Q: A phenylalanine on one strand of the target sits against a tryptophan and a tyrosine of the starting nanobody. The target is an SHSP domain-containing protein from the Parcubacteria group, possibly just one domain of it.

Target: MPDYSLEFLRPESHSEIPWLTRSDEGELAVDVYETDKAIFVKTAIAGVKPENLSLSLTHDMLTIKGKRYDEETEKRNYLCQECHWGAFSRTIILPAEINVTKAEAIFRGGILSIKLPKTKGGNIKLKVEED

Starting nanobody: QVQLVESVGGLVQPGDSLRLSCAASGPKSFLQSGAWFRQVPGKEREFVSHISNDGSTKYADSVEGRFTISRDSAKRTVYLQMNTLAPEDTAAYYCAANFWVKDSDGTYYYTYSWGQGTLVTVSS

Co-folded model of the target and the binder:
């Protein structure tokens, strides 16, 4: 019986291309790293409530979406405006096949940490370009 | 631990409609996404529908156009409206949902739960 994580239960859509997610959404900065057994994704997302944070996983892609609201409504003249307010996202193409049912995510102190265990016995090797 | 409880299914006639609900109980949590699966005895559990946190939906080809998934985040409930039911829709239906669950130390864990299943029988 196949097991699924629920945000990870969505069937893959081939219509999305990562480069085309740059509409009005900000691109989320992430750290991605791996060990022999897992792929890890970490990102700082201060000011985001968990209910406004969405995770999506397919067999080869992870998508992180969220919204950061500026709650003040007074008229203002900006002297510097570098923070991104509003929707943000990031799609990450995974370098190896992962066990979707064992994926884990925690959110603490404005840091989102995701663990994506690689599949058992899979010998999916990424082609590494050498200089 | 967040528990999911499906509504009672039923015995219906071909062409009938039936609405399933799946409500969360247990500790404070924030419903994110929801899904429905079904299983005919002797076969693998198959995907029926999914609704993501942003409200986008997906359906198995066999049910698209007839079934509608929805959710109510305030009630922590996922729904499946099943229209134009046919004998091939007879199965045990399972709901599943993702939640952010807050631990006592302020850490949020992204977790999921499955319901126990509810039987829908479509007879002639």
């Amino acid at each position: 019986m196949p097991d699924y994580s629920l945000e990870f239960l969505r069937p893959e859509s081939h219509s999305e291309i990562p480069w085309l997610t740059r509409s009005d959404e900000g691109e989320l900065a992430v750290d991605v790293y791996e060990t022999d057994k897992a792929i890890f994704v970490k990102t700082a997302i201060a000011g985001v409530k968990p209910e406004n944070l969405s995770l999506s996983l397919t067999h080869d892609m992870l998508t992180i979406k969220g919204k950061r609201y500026d709650e003040e409504t007074e008229k203002r003249n900006y002297l510097c405006q570098e923070c991104h307010w509003g929707a943000f996202s990031r799609t990450i193409i995974l370098p190896a096949e992962i066990n979707v049912t064992k994926a884990e995510a925690i959110f603490r102190g404005g840091i989102l940490s995701i663990k994506l265990p690689k599949t058992k016995g899979g010998n999916i090797k990424l082609k590494v370009e050498e200089d | 631990q967040v528990q999911l409880v499906e509504s009672v299914g039923g015995l219906v006639q071909p062409g009938d409609s039936l609405r399933l609900s799946c409500a969360a109980s247990g500790p404070k949590s924030f419903l994110q996404s929801g899904a429905w699966f079904r299983q005919v005895p002797g076969k693998e559990r198959e995907f029926v529908s999914h609704i993501s946190n942003d409200g986008s939906t997906k359906y198995a080809d066999s049910v698209e156009g007839r079934f509608t998934i929805s959710r109510d985040s305030a009630k922590r409930t996922v729904y499946l409206q099943m229209n134009t039911l046919a004998p091939e829709d007879t199965a045990a239906y399972y709901c599943a949902a993702n939640f952010w669950v807050k631990d006592s130390d302020g850490t949020y864990y992204y977790t999921y739960s499955w319901g126990q299943g509810t039987l829908v029988t479509v007879s002639s």

How does the binder meet it?

A: Binder W100, in CDR3, nestles among target P50, L53, L55, I106, F107 and L112, while binder Y108 and Y110 pair backbones with target F107 and A105. Numbering is sequential along each chain, not an antibody scheme. All structures and effects here come from computed predictions of the interface, with nothing measured in a lab.

Q: What does Y108→L do in CDR3?

A: Predicted affinity falls. The tyrosine rests on target P50 and F107, and the mutant has no reliable pose. Leucine can make the same backbone hydrogen bond, so the broad ring probably matters.

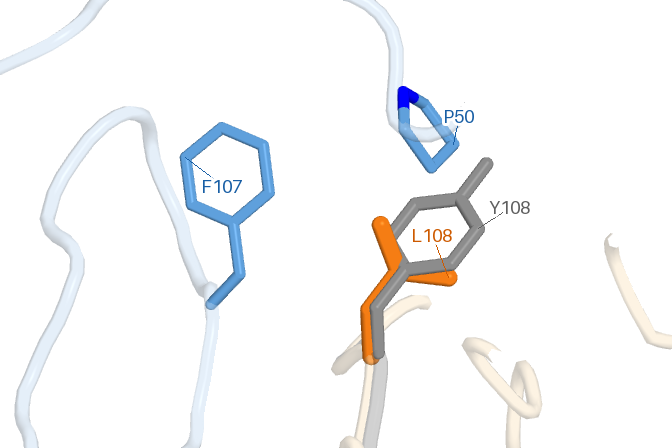
Binder Y108→L near target P50 and F107, with the old side chain gray, the new one orange and target residues blue. Only one of the repeated predictions is pictured each time, with dashes for its possible hydrogen bonds; a bond that most other predictions lack is treated as absent in the text.

Q: And Y108→I/Y112→F, both in CDR3?

A: The pair is predicted to destabilize the complex. It removes the ring from target P50 and F107, and the hydroxyl from a tyrosine touching target S5. The model cannot place this mutant confidently, and neither mutation can be singled out.

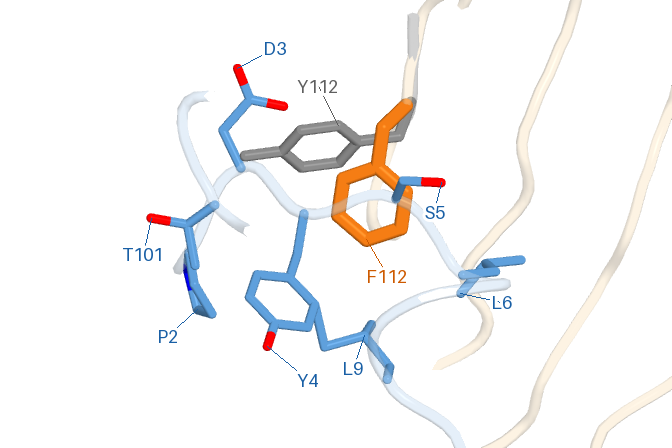
Binder Y112→F near target Y4, S5 and L6.

Q: What about T107→Y in the same loop?

A: Computed binding goes down. Binder T107 lies against target R108 and hydrogen-bonds to it. The mutant's pose is uncertain, but a long aromatic side chain may be unable to reproduce that close fit.

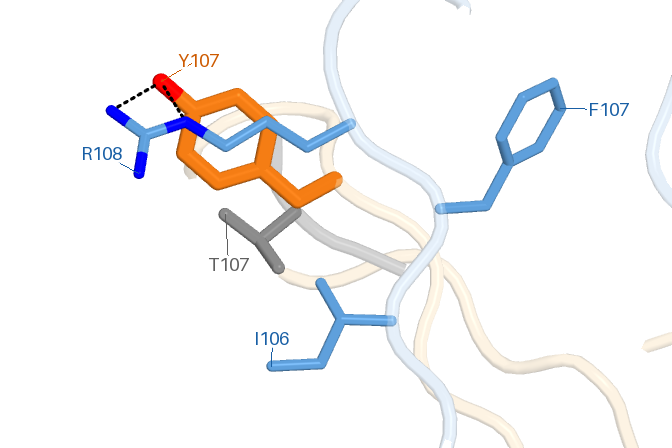
Binder T107→Y near target I106, F107 and R108.

Q: How does A96→L fare, at the base of CDR3?

A: It is computed to be unfavorable. The alanine's methyl touches target L6, and leucine may crowd that spot, though no dependable pose shows it.

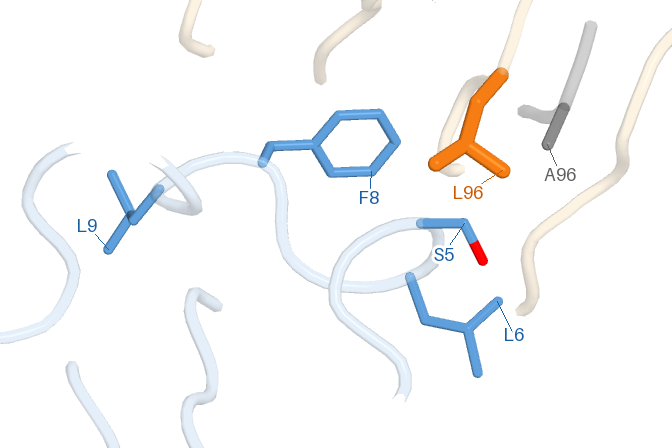
Binder A96→L near target L6, F8 and L9.

Q: What happens with T107→W/Y108→I?

A: Predicted affinity decreases. The side chains contacting target R108, P50 and F107 are replaced together, and docking becomes uncertain. This fits the single mutants at these positions without showing which change costs more.

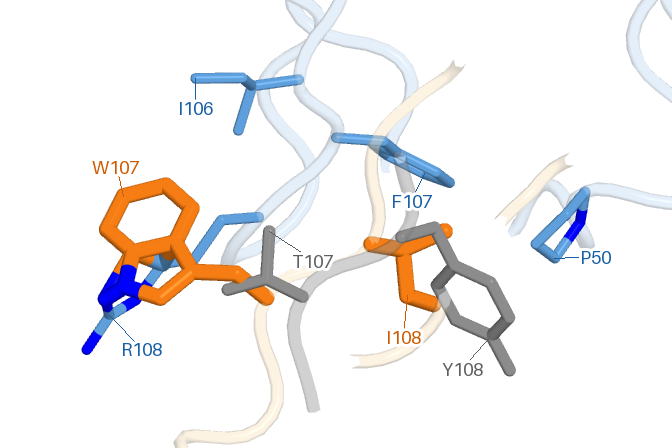
Binder T107→W/Y108→I near target P50, F107 and R108.

Q: And S52→G in CDR2?

A: Computed binding stays about level. Serine only grazes target E7 and R10, and glycine still brushes E7, so there seems little to lose.

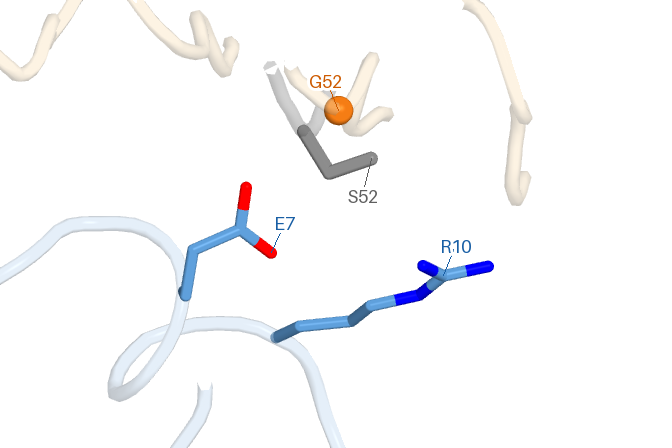
Binder S52→G near target E7 and R10.

Q: What of Q32→E/D54→A, in CDR1 and CDR2?

A: Predicted affinity falls. Binder Q32 skims target P50, E51 and L53, and binder D54 is just within reach of target K65. Adding an acid near E51 or removing one near K65 could hurt, but the mutant has no trustworthy pose to check.

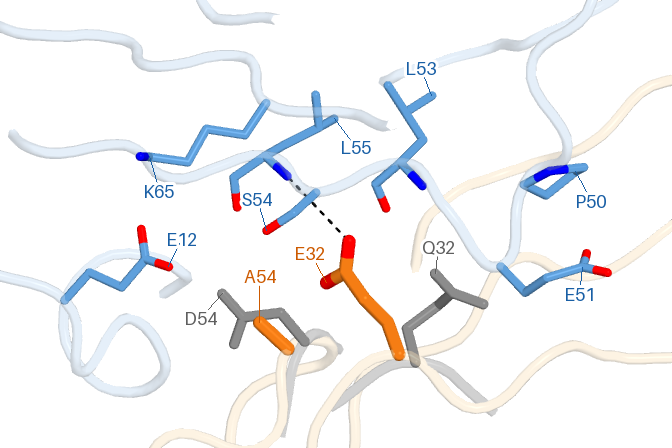
Binder Q32→E/D54→A near target E51, L53 and K65.

Q: What does G106→W/Y112→M do in CDR3?

A: Predicted affinity is essentially unchanged. Binder position 106, formerly just grazing target F107, makes a backbone hydrogen bond with target G109. Methionine extends position 112's reach from target S5 to D3 and Y4, and binder Y94 and W114 pick up target M1 and P2. Extra contacts need not bring a predicted gain, and the starting design remains the incumbent.

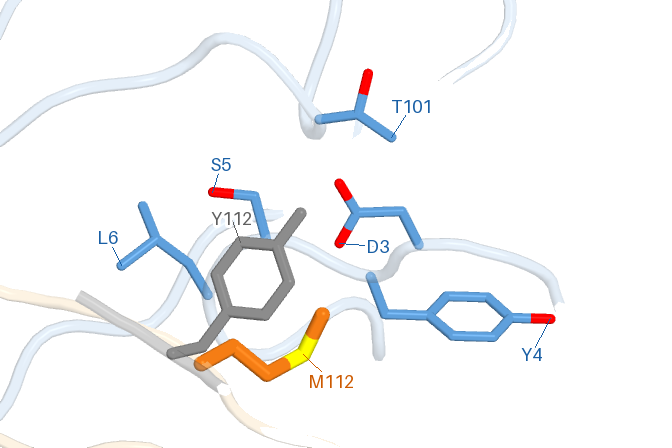
Binder Y112→M near target D3, Y4 and S5.

Q: How about Y109→R, also in CDR3?

A: It is predicted to stabilize the complex and becomes the incumbent. Arginine lies on target I106 as tyrosine did, presumably through its hydrocarbon stem. Binder T107 now touches I106 too, while binder F37 loses target Y4. These small changes do not clearly explain the gain.

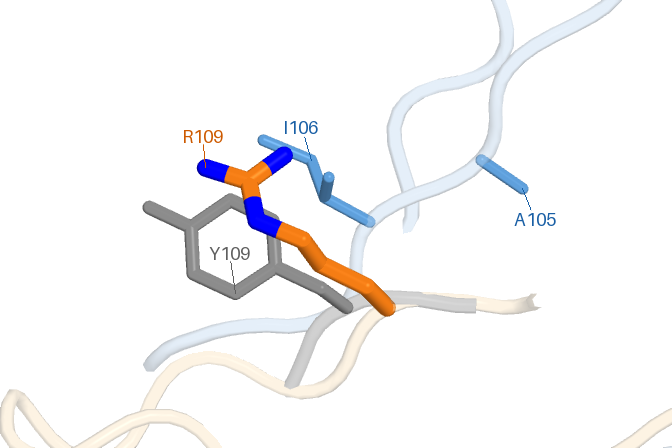
Binder Y109→R near target A105 and I106.

Q: What does Y108→L do with that arginine beside it?

A: Computed binding goes down sharply. The ring on target P50 and F107 is gone, and again no convincing pose emerges. The arginine evidently cannot make up for it.

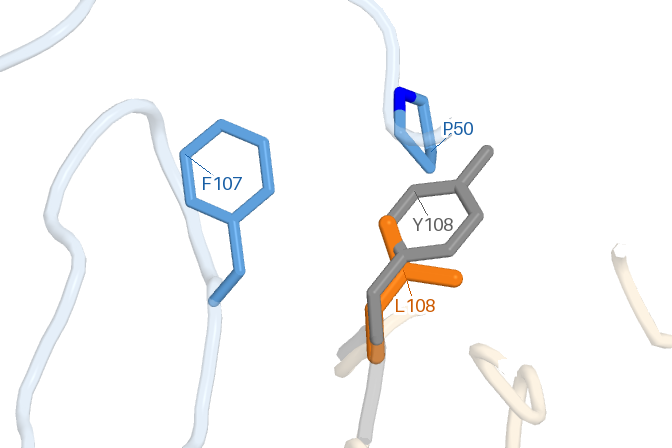
Binder Y108→L near target P50 and F107.

Q: And Q32→N/S33→K in CDR1?

A: Predicted affinity rises, and both carry forward. In the incumbent, binder Q32 only brushes the target and S33 has no steady contact. Now N32 hydrogen-bonds to target S54 and the L53 backbone, while K33 bonds to target S56 and the L55 backbone and touches L9.

The pose shifts, bringing binder N53, K58 and N98 to target E51, E12 and L9 respectively. The pair plausibly helps by satisfying polar groups along the target's L53 to S56 strand, though the credit cannot be divided.

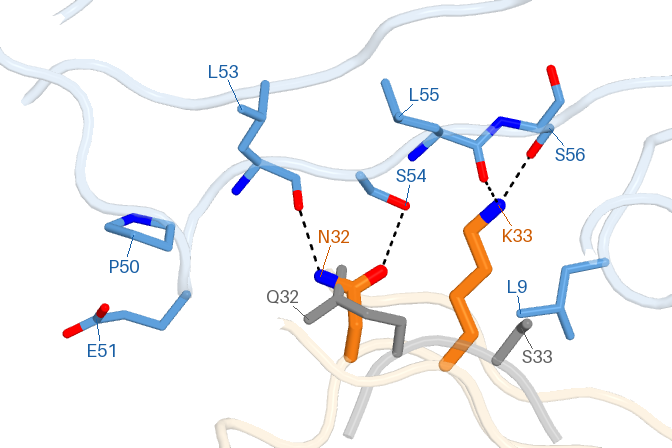
Binder Q32→N/S33→K near target L53, S54, L55 and S56.

Q: What follows from N98→V in CDR3?

A: Computed binding goes up, making this the incumbent. Asparagine sits against target F8 and L9, while valine touches only F8, whose ring likely suits a nonpolar partner. Binder F47 gains target E7, and binder K33 and K58 let go of target L9 and E12.

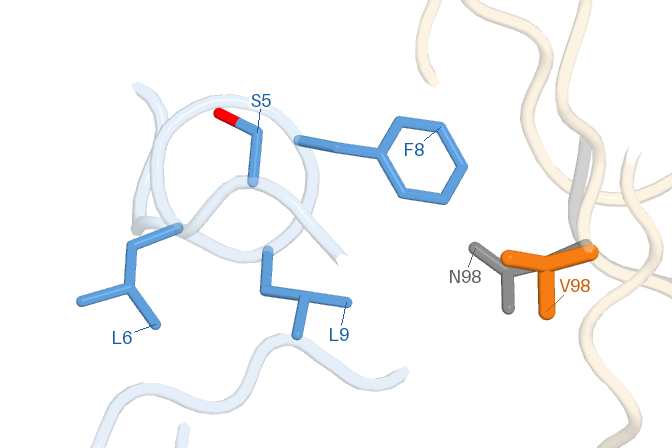
Binder N98→V near target F8 and L9.

Q: What about F30→Y/Y112→I, in CDR1 and CDR3?

A: The pair is computed to be favorable, and both are kept. Binder position 30 stays on target E51, and position 112, which by now faces target F8, stays there. Unchanged partners leave the gain unexplained, and it belongs to the pair.

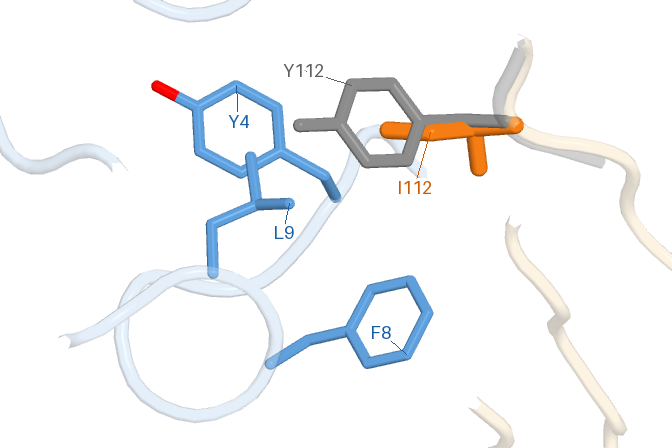
Binder Y112→I near target Y4, F8 and L9.

Q: And Y30→F/K33→N in CDR1?

A: Predicted affinity decreases. Binder K33 touches target F8 and bonds to S56 and the L55 backbone, whereas asparagine touches only target E7. The restored phenylalanine contacts target P50 as well as E51, and the pose moves, putting binder A35, F37 and H50 on target L9. Asparagine may be too short to reach the strand, though position 30 could contribute.

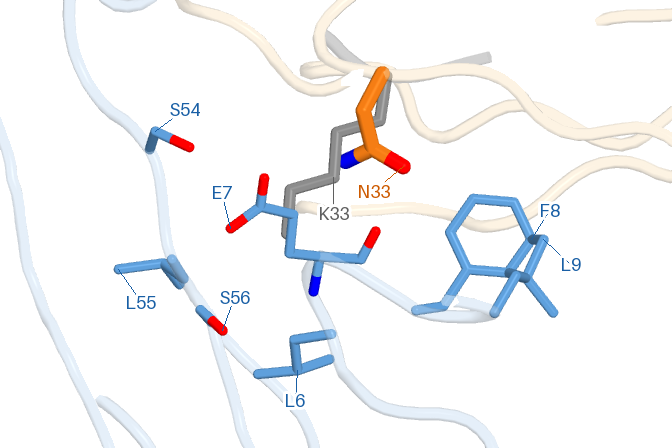
Binder K33→N near target E7, F8, L55 and S56.

Q: How does S29→I/K33→E fare in that loop?

A: It is predicted to destabilize the complex greatly. Binder position 29 has no steady contact either way. Glutamate touches target L9 and bonds to S54, but loses lysine's bonds to L55 and S56. It cannot donate a hydrogen bond to a backbone carbonyl, which makes it the likelier cause, although it is not isolated.

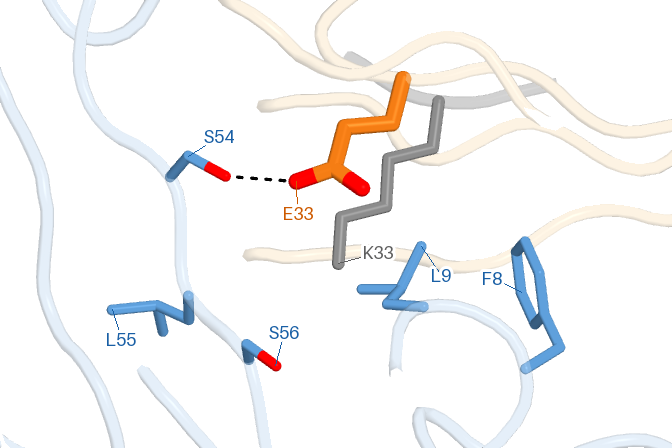
Binder K33→E near target S54, L55 and S56.

Q: What does Y110→V do in CDR3?

A: Predicted affinity falls steeply. Binder Y110 lies on target L55 and hydrogen-bonds to its backbone, while pairing its own backbone with target A105. It thus bridges two strands, a span valine probably cannot cover, and the mutant has no well-defined pose.

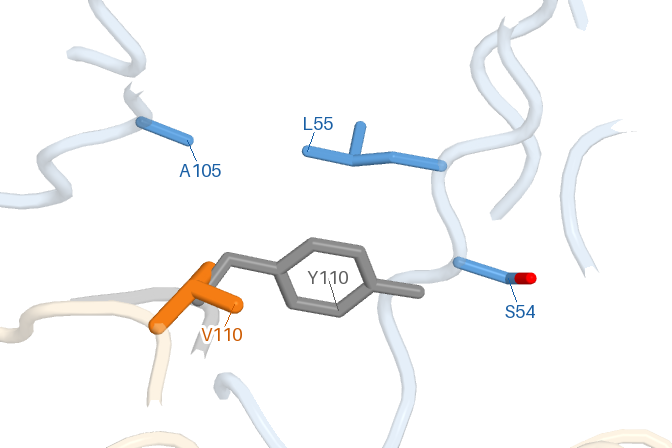
Binder Y110→V near target S54, L55 and A105.

Q: Which design comes out best overall?

A: The one carrying F30→Y/Q32→N/S33→K/N98→V/Y109→R/Y112→I. Its predicted affinity is far above the start's, though the modelled interface is only moderately confident.

Final nanobody: QVQLVESVGGLVQPGDSLRLSCAASGPKSYLNKGAWFRQVPGKEREFVSHISNDGSTKYADSVEGRFTISRDSAKRTVYLQMNTLAPEDTAAYYCAAVFWVKDSDGTYRYTISWGQGTLVTVSS

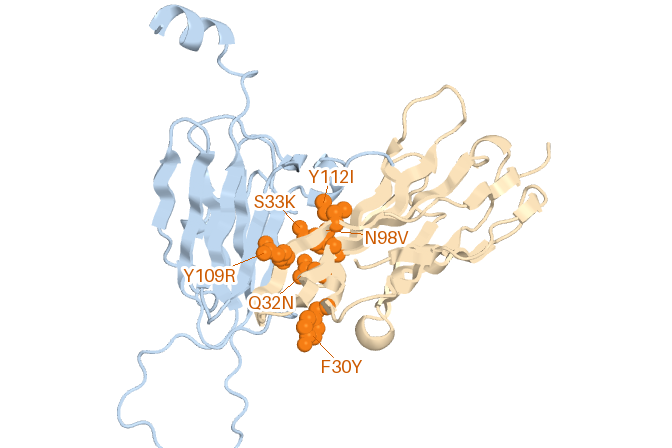
The whole final complex, with the target pale blue, the binder pale orange and side chains that differ from the start as orange spheres.

Q: What does this target want from a binder?

A: The predictions favor a CDR3 that pairs its backbone with target A105 and F107 and sets aromatic side chains into the neighboring hydrophobic patch. Binder Y108 covers target P50 and F107, and Y110 reaches target L55. Binder W100 contacts all three, though it is never varied. Beside them, the predictions favor small, polar T107 against target R108, which also forms a salt bridge with binder D105, and arginine at 109 over target I106.

Along target L53 to S56, they favor hydrogen-bond donors, as the binder's N32 and long K33 provide. Around target F8 they favor branched nonpolar side chains: V98, and I112 as tested together with Y30.

They argue against swapping binder Y108 or Y110 for aliphatic residues and against added bulk at 96 or 107. Less certainly, since each comes with a second mutation, they disfavor an acid at 32 and a short or acidic side chain in place of K33.